The binder, a nanobody, covers a surface of strands and neighbouring loops on a DUF4160 domain-containing protein from Neisseriaceae. Aromatic side chains lie there alongside lysines and polar groups.

Target sequence: MPTISHFYGILIQMFFNDHAPAHFHVKYGEFKAVVDIQTLEVSQGKLPRRALALVREWAQTHRAELLEDWELCRQMQHPKPIQPLE

Starting nanobody: EVQLVESGGGLVQAGGSLRLSCAASGSLAGIEQAGWYRQAPGKQRVVVASINKDGSTSYSNSVKGRFTISRDNAKNTVYLQMNSLKPEDTAVYYCWLDDDDYDSYWGQGTQVTVSS

Folding the sequences together gives this model.
């Protein structure tokens, strides 16, 4: 599972050819979550409130890149790294 | 610590078959996704097959209909059955494995060589 970004101990990850709707996976310590790319809502799992806020802040500015990486992964191609949250 | 070991590579004539295995040693928290990628000499790595926890599979267009990925969760082992092999399939094949905690593991690779 490629890691497409990493910031503040948060790993942003994407599976190859995963099921719709378009989403990404988040790992933060022992927490894991699935986040919808379009809505930025958690569909599975949980994150601490601060970690989720950072993920949403980052994803709002990178939604187009996330959708591009989703399509690459759906086609069995390696996704591109996305600039981490500053 | 988890280590992945690929086996089953070798030299085979075009049209032949090989079965690759990828076995995990150590404590593994299940398999969320696993797969195989390959790297031919002088080329970038490409993903060839994946299998999800629910058993669903995906293949690159270059191997569809010829390769079959499968998994044995009791043995923490992933297999790649490669049929109708072509010289273009010559590469080092690497397995990867994502566990239920989203930790990723990669093998050291096994060489597959397909002669015309």
């Amino acid at each position: 599972m490629p890691t497409i970004s990493h910031f503040y101990g948060i790993l942003i990850q994407m599976f190859f050819n995963d099921h719709a709707p378009a989403h990404f996976h988040v790992k933060y310590g022992e927490f894991k979550a699935v986040v919808d790319i379009q809505t930025l809502e958690v569909s599975q799992g949980k994150l601490p409130r601060r970690a989720l806020a950072l993920v949403r802040e980052w994803a709002q500015t990178h939604r187009a890149e996330l959708l591009e990486d989703w399509e690459l992964c759906r086609q069995m191609q390696h996704p591109k790294p996305i600039q981490p949250l500053e | 610590e988890v280590q992945l070991v690929e086996s089953g590579g070798g030299l085979v004539q075009a049209g032949g078959s090989l079965r690759l295995s990828c076995a995990a040693s150590g404590s593994l928290a299940g398999i969320e996704q696993a797969g195989w990628y390959r790297q031919a000499p002088g080329k970038q790595r490409v993903v060839v097959a994946s299998i999800n926890k629910d058993g669903s599979t995906s293949y690159s267009n270059s191997v569809k209909g010829r390769f079959t990925i499968s998994r044995d969760n009791a043995k923490n082992t992933v297999y790649l059955q490669m049929n109708s092999l072509k010289p273009e399939d010559t590469a080092v094949y690497y397995c990867w494995l994502d566990d239920d905690d989203y930790d990723s593991y990669w093998g050291q690779g096994t060489q597959v060589t397909v002669s015309s």

Residues are numbered sequentially along each chain, not by an antibody scheme. Every structure and outcome here comes from computer prediction, with nothing measured in an assay. Each design mutates the reference, the best binder so far, and is compared with it. The starting nanobody is the first reference.

## Design 1

Is there any predicted binding benefit from S56D with Y102L? The binder's Ser56 grazes target His19. Its Tyr102 lies against target Met1, Phe15, His25, Lys27 and Lys32, hydrogen bonding to His25 and, through its backbone, to Gln13.

Prediction: None, the pair is a liability. No reliable pose emerges. Leucine may be too small to replace such a well-connected ring, though Asp56 could share the blame.

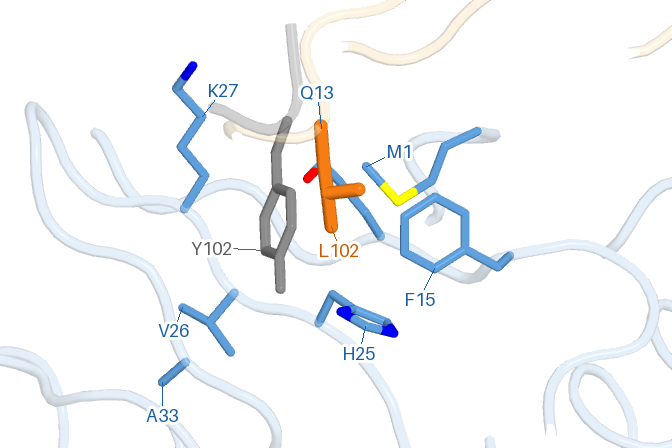
Y102L laid onto the earlier pose near target Phe15, His25 and Lys27, with the old side chain gray, the new one orange and target residues blue. The close-ups each come from a single predicted structure, whose polar contacts are dashed; only those that persist from model to model count as bonds in the text.

## Design 2

Is the S58W, W96M variant predicted to bind more strongly? Ser58 in CDR2 hydrogen bonds to target Asn17 and touches Met76, while Trp96 in CDR3 rests on target Phe16.

Prediction: No, it appears to bind far more weakly. Its placement is uncertain. Tryptophan may crowd position 58, and methionine gives up an aromatic partner for target Phe16.

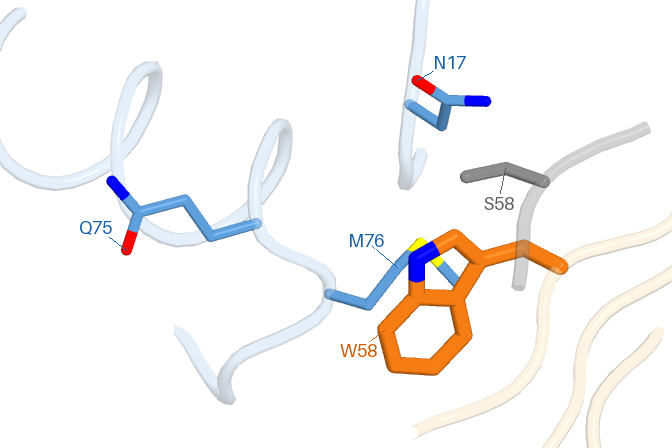
S58W beside target Asn17, Gln75 and Met76.

## Design 3

How do D54V, D101S and S104K change predicted affinity? The binder's Asp54 hydrogen bonds to target His19, the backbone of Asp101 bonds to target Lys27, and Ser104 brushes target Met1.

Prediction: They probably lower it. The model settles on no dependable pose. Removing two acids and adding a lysine may suit the target's own lysines poorly.

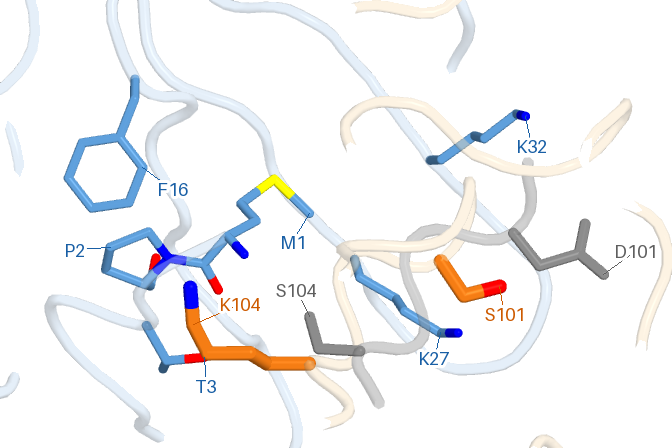
D101S and S104K laid onto the earlier pose near target Met1, Lys27 and Lys32.

## Design 4

Quick check on S58I, Y102K and D103V: predicted gain, loss or wash? Ser58 contacts target Asn17 and Met76, Tyr102 spans target Phe15, His25 and both lysines, and Asp103 forms a salt bridge with target Lys27.

Prediction: Loss. The pose is unresolved, but the chemistry suggests a reason: the salt bridge's acid is removed just as a positive charge replaces the ring beside the target's lysines.

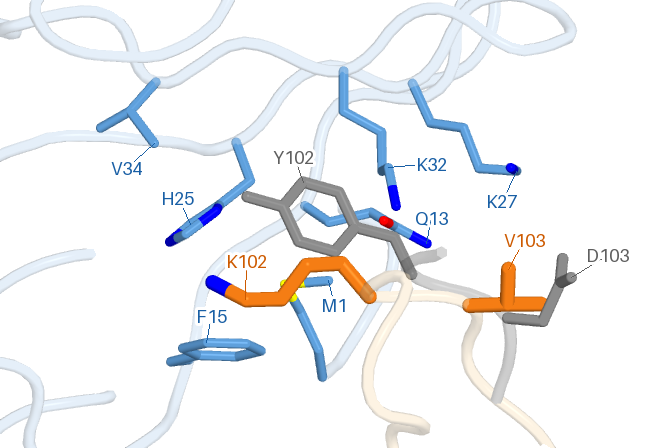
Y102K and D103V with target His25, Lys27 and Lys32.

## Design 5

Could Q33E with D98H boost predicted binding? Gln33 in CDR1 leans on target Phe15 and hydrogen bonds to the backbone of Phe16. The binder's Asp98 touches target Met1 and Phe15 and bonds to the Met1 backbone.

Prediction: No, binding likely falls. No trustworthy pose is found. Glutamate cannot donate a hydrogen bond as glutamine can, and its charge may sit badly against a phenyl ring. Histidine's share is unknown.

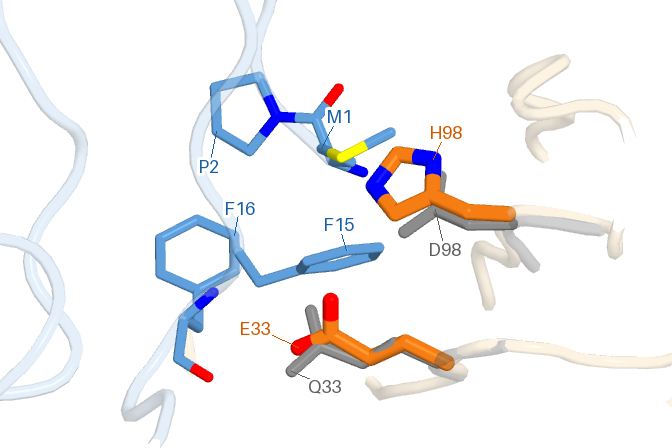
Q33E and D98H laid onto the earlier pose near target Met1, Phe15 and Phe16.

## Design 6

Is the binder expected to bind better or worse after N52G and D101G? Asn52 only skims target Phe16 and Asn17, and the backbone of Asp101 bonds to target Lys27.

Prediction: Neither, it should be similar. The nanobody adopts a different pose in which neither glycine keeps a steady contact, so this says little about the original arrangement. The reference stays.

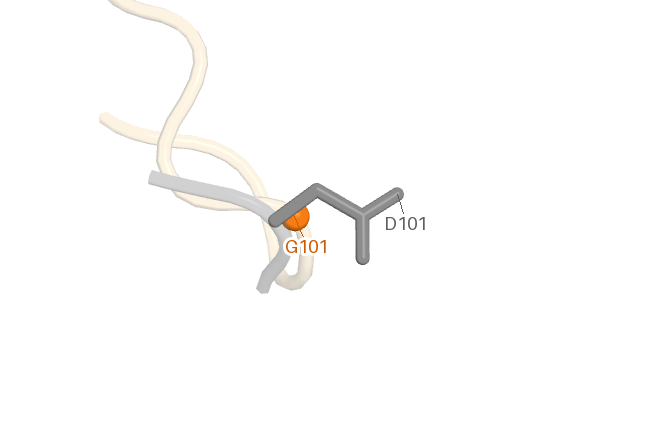
D101G with the old binder laid onto the new pose, and no target residue near enough to draw.

## Design 7

Is there any predicted benefit from D98V with S104E? In CDR3, Asp98 bonds to the backbone of target Met1 and touches Met1 and Phe15, while Ser104 hardly reaches Met1.

Prediction: Yes, a large one, and this becomes the reference. Val98 sits against target Phe15, and Glu104 hydrogen bonds to target Thr3. Framework Tyr37 gains contacts with target Phe16 and His78, though Tyr102 leaves target Met1. A nonpolar side chain plausibly suits Phe15 better than an acid, and glutamate reaches farther than serine. Their contributions cannot be separated.

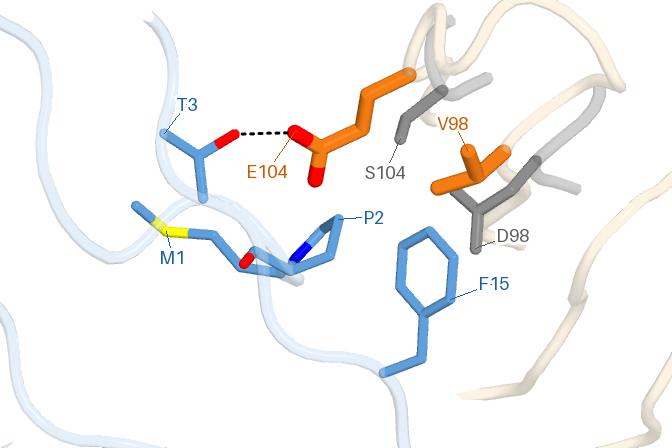
D98V and S104E with target Met1, Thr3 and Phe15.

## Design 8

Is the N52L, S58G, E104D variant predicted to bind more strongly? Asn52 now bonds to the backbone of target Asn17. Ser58 bonds to that residue too and touches target Met76, and Glu104 bonds to target Thr3.

Prediction: No, it appears comparable, so the reference stays. Leu52 meets target His19, Gly58 makes little contact, and Asp104 bonds to the target's Met1 backbone. New bonds from Asp54 to target His19 and from the Thr57 backbone to target Asn17 may offset the losses.

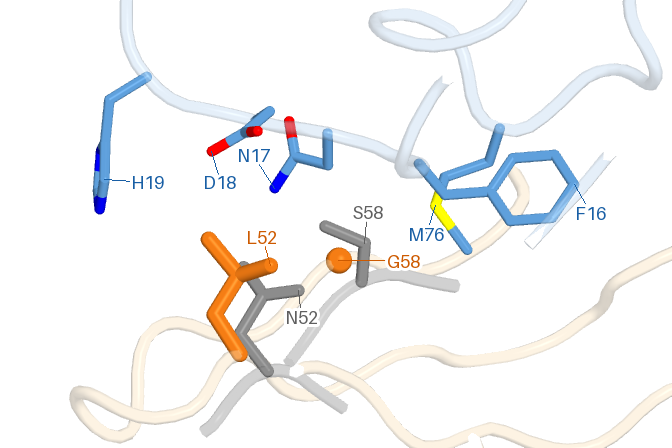
N52L and S58G with target Asn17, His19 and Met76.

## Design 9

How do S50G, S58D and E104Q change predicted affinity? Ser50 and Ser58 both touch target Met76, Ser58 bonds to target Asn17, and Glu104 bonds to target Thr3.

Prediction: They probably lower it. Gly50 nearly loses target Met76, and Asp58 stays against Asn17 and Met76 without a hydrogen bond. Gln104 keeps the Thr3 bond and touches target Met1. An unpaired charge beside methionine could be costly, as could neutralizing position 104.

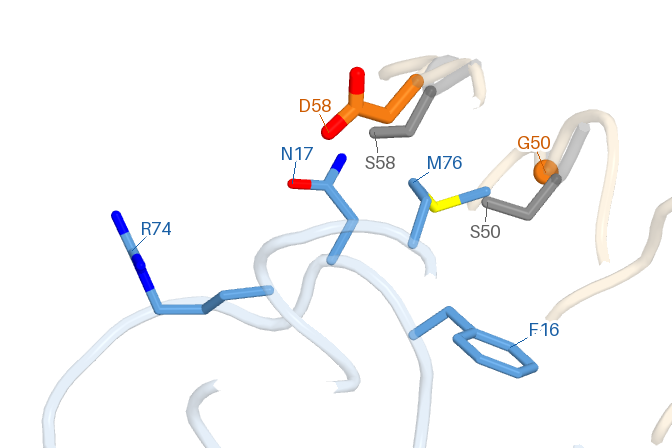
S58D and S50G with target Phe16, Asn17 and Met76.

## Design 10

Q33L with Y102L: predicted gain, loss or wash? Gln33 touches target Phe15 and Phe16 and bonds to the latter's backbone. Tyr102 lies against target Phe15, His25, Lys27 and Lys32, with bonds to His25 and Gln13.

Prediction: A large loss. Leu33 keeps only target Phe15, and Leu102 shifts to target Lys32, Val34 and Gln44. The binder's Glu32 ends up near the like-charged target Asp18. The leucines cannot make the old side-chain hydrogen bonds, which may let the interface slip.

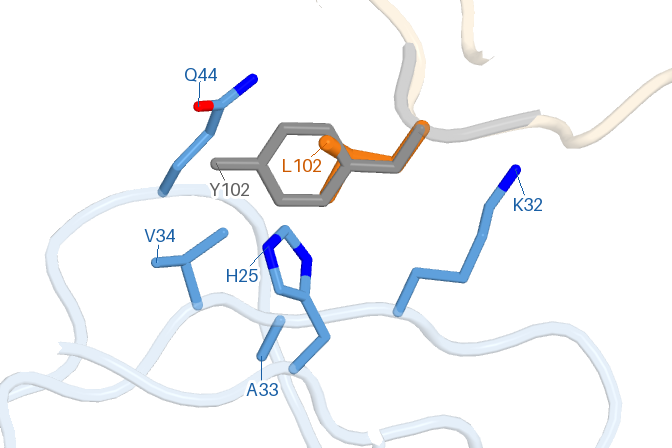
Y102L near target His25, Lys32, Val34 and Gln44, with the old binder laid onto the new pose.

## Design 11

Could S50T with Y102I boost predicted binding? Ser50 touches target Met76, and Tyr102 sits among target Gln13, Phe15, His25, Lys27 and Lys32.

Prediction: No, binding likely falls. Thr50 adds contact with target Phe16. Ile102 touches target Met1, Phe15 and Lys32 but loses Gln13, His25 and Lys27, suggesting that a short branched chain covers this patch poorly.

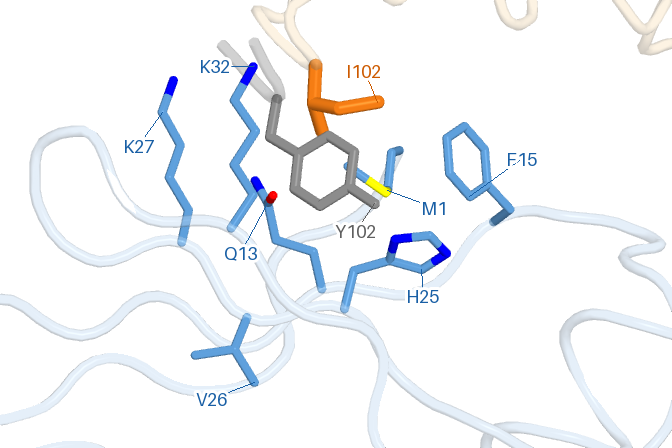
Y102I with target Met1, Phe15, His25 and Lys32.

## Design 12

Is binding expected to be better or worse after D54P, D101T and Y102F? Asp54 now just grazes target His19, and the Asp101 backbone bonds to target Lys27. Tyr102 covers its usual patch, with bonds to target His25 and Gln13.

Prediction: Worse, apparently. Pro54 has no steady contact, and Thr101 only brushes target Lys32. Phe102 keeps target Phe15, His25 and Lys32 but neither bond. Both mutated CDR3 positions let go of target Lys27, so the loop may be less well seated.

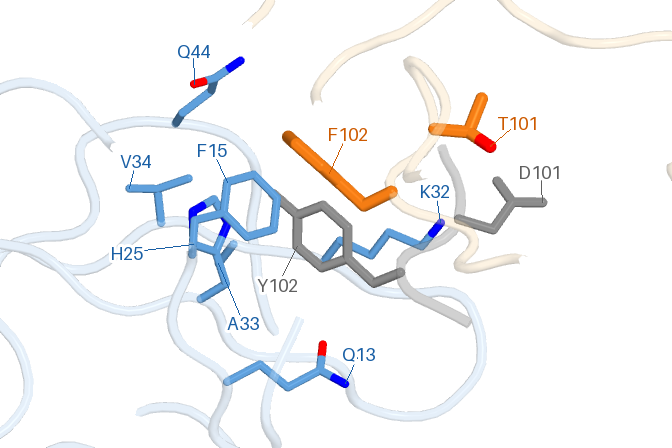
Y102F and D101T with target Phe15, His25 and Lys32.

## Design 13

Is there any predicted benefit from N52E with D100L? Asn52 bonds to the backbone of target Asn17, and Asp100 uses its own backbone to bond to target Lys32.

Prediction: None, they are a liability. Leu100 preserves the backbone bond, while Glu52 merely skims target Phe16 and Ser50 loses target Met76. Charge may matter, since one acid arrives near target Asp18 and another leaves the vicinity of Lys32.

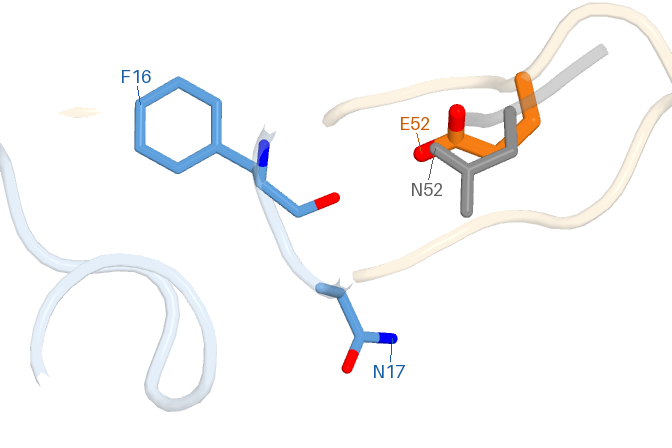
N52E beside target Phe16 and Asn17.

## Design 14

Is the Q33W, D100I, E104F variant predicted to bind more strongly? Gln33 engages target Phe15 and Phe16, the Asp100 backbone bonds to target Lys32, and Glu104 bonds to target Thr3.

Prediction: No, it appears to bind much more weakly. The model cannot place it reliably. Three polar side chains become hydrophobic, and tryptophan may not fit where glutamine reaches the target's backbone.

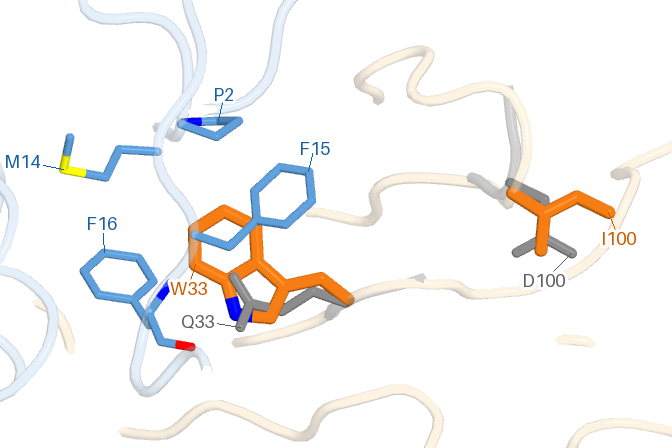
Q33W and D100I laid onto the earlier pose near target Phe15 and Phe16.

## Design 15

How do S50L, Y59N and Y102F change predicted affinity? Ser50 touches target Met76, which Tyr59 only grazes. Tyr102 contacts target Gln13, Phe15, His25, Lys27 and Lys32.

Prediction: They probably lower it sharply. Leu50 reaches target Phe16 and Met76, and Asn59 remains peripheral. Phe102 touches only target Met1 and Lys32, and Gln33 loses its packing with target Phe16. Extra bulk at 50 may disturb the fit while the ring at 102 lacks a hydrogen-bonding group.

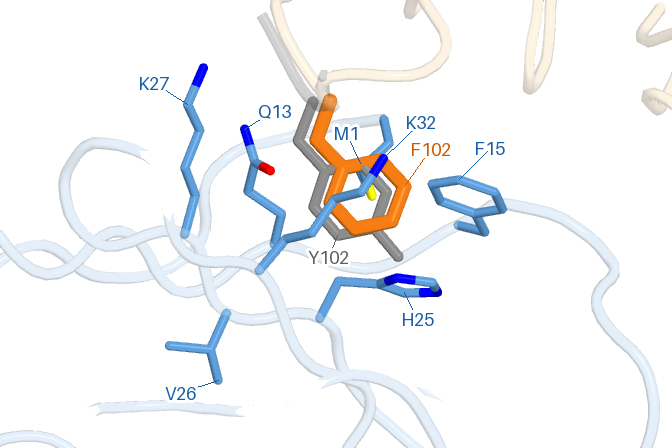
Y102F with target Met1, Phe15, His25 and Lys32.

## Design 16

Quick check on N52Y, S58D and D103S: predicted gain, loss or wash? Asn52 and Ser58 both bond to target Asn17, and Asp103 pairs with target Lys27.

Prediction: A large loss. With no credible pose, the cause is uncertain. Serine cannot form the salt bridge, and a ring and a new charge may both fit poorly around target Asn17.

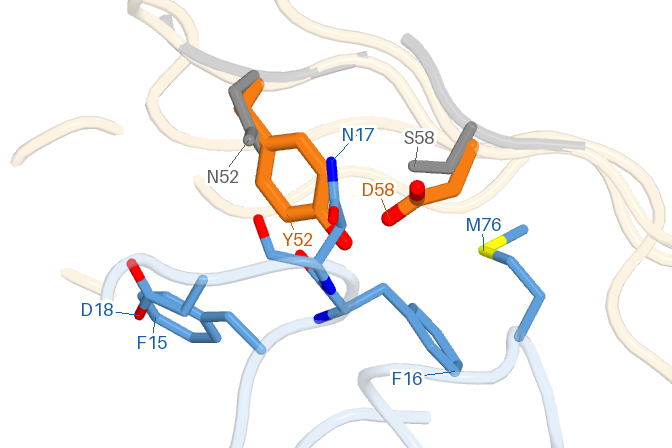
N52Y and S58D laid onto the earlier pose near target Asn17, Asp18 and Met76.

## Design 17

Could S56T, S58G and Y102W boost predicted binding? Ser56 now brushes target Asn17, while Ser58 bonds to it and touches target Met76. Tyr102 lies against target Phe15, His25, Lys27 and Lys32, bonding to His25 and Gln13.

Prediction: Yes, binding likely rises, and this becomes the reference. Trp102 loses the bond to target His25 but keeps the other contacts and extends to target Val26, Ala33 and Val34. Thr56 and Gly58 make little contact, while the Thr57 backbone gains a bond to target Asn17. The broader ring is the likeliest contributor, though it is not tested alone.

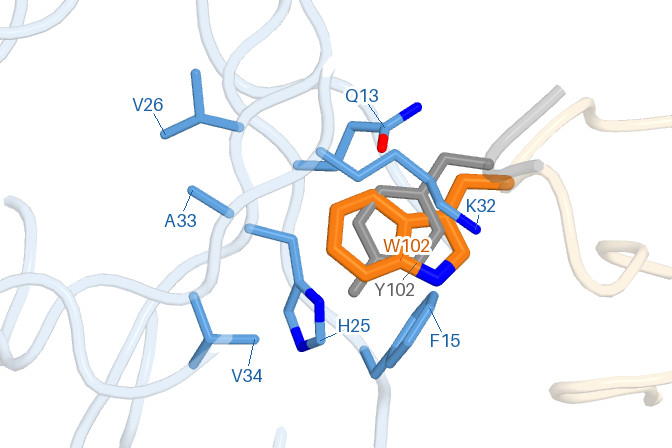
Y102W with target Phe15, His25, Val26, Ala33 and Val34.

## Design 18

Is binding expected to be better or worse after S50Y, N52V and Y59S? Ser50 touches target Met76, Asn52 bonds to the backbone of target Asn17, and Tyr59 hardly reaches target Met76.

Prediction: Worse, apparently. Tyr50 spreads over target Phe16, Asn17 and Met76, but Val52 and Ser59 make only faint contact. Thr57 loses its bond to target Asn17, and Glu32 leaves target Phe15. The new ring may win its contacts by displacing others.

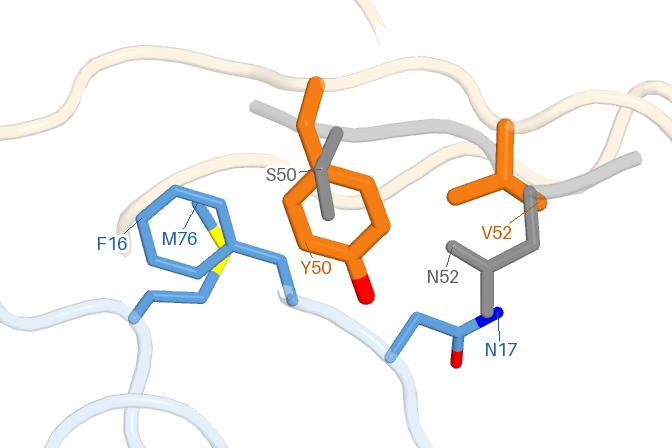
S50Y and N52V with target Phe16, Asn17 and Met76.

## Design 19

Is there any predicted benefit from A34L, N52L and D101N? The binder's Ala34 has no steady target contact, Asn52 bonds to the backbone of target Asn17, and the Asp101 backbone bonds to target Lys27.

Prediction: Yes, a clear one, and all three are kept. Leu52 and Thr56 now rest against target His19, and Asn101 retains the backbone bond, although Tyr37 loses target His78. Covering the histidine may help, but N52L also appears in design 8 with no net gain. Leu34 makes no steady target contact, so the contacts explain this result only partly.

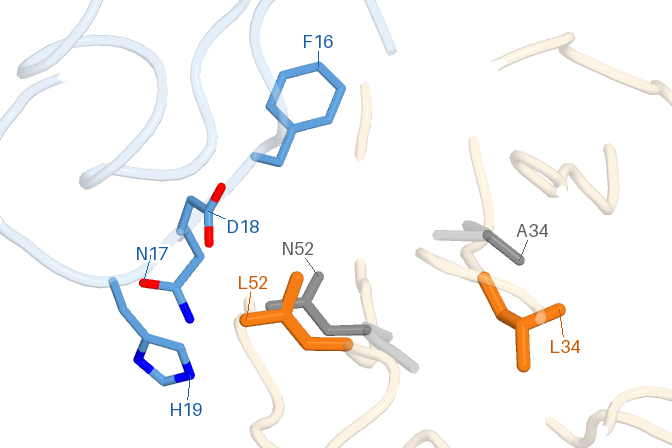
N52L and A34L with target Phe16, Asn17, Asp18 and His19.

## What this target wants

Design 19 is the best overall, with a confidently modelled interface and far stronger predicted binding than the start. It carries A34L, N52L, S56T, S58G, D98V, D101N, Y102W and S104E.

Final sequence: EVQLVESGGGLVQAGGSLRLSCAASGSLAGIEQLGWYRQAPGKQRVVVASILKDGTTGYSNSVKGRFTISRDNAKNTVYLQMNSLKPEDTAVYYCWLVDDNWDEYWGQGTQVTVSS

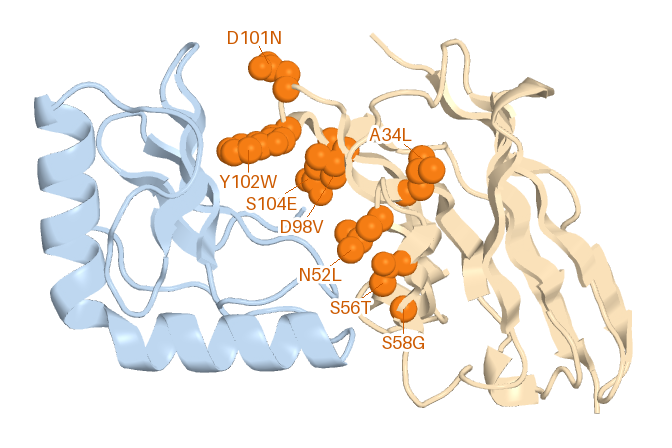
The whole final complex, with the target pale blue, the binder pale orange and side chains that differ from the start as orange spheres.

Every design changes several residues, so single-position preferences are inferences. The predictions favor a large aromatic at binder position 102, ideally tryptophan, which finally lies against target Met1, His25, Lys32, Ala33 and Val34. Designs with leucine, isoleucine, lysine or phenylalanine there all fare worse. Nearby, they favor Asp103 paired with target Lys27, an acid at 104 near the start of the target chain, and backbone bonds from 100 and 101 to target Lys32 and Lys27.

Around target Phe15 and Phe16, the predictions favor nonpolar contact from the binder's Val98, Trp96, Tyr37 and Val47, with Gln33 supplying a hydrogen bond to the target's backbone. In CDR2, they favor serine at 50 and glycine or serine at 58 near target Met76, with Leu52, Asp54 and Thr56 around target His19.

The predictions argue against replacing Gln33 or Ser50, placing bulk or an acid at 58, giving up the salt bridge, or bringing positive charge into CDR3 near the target's lysines.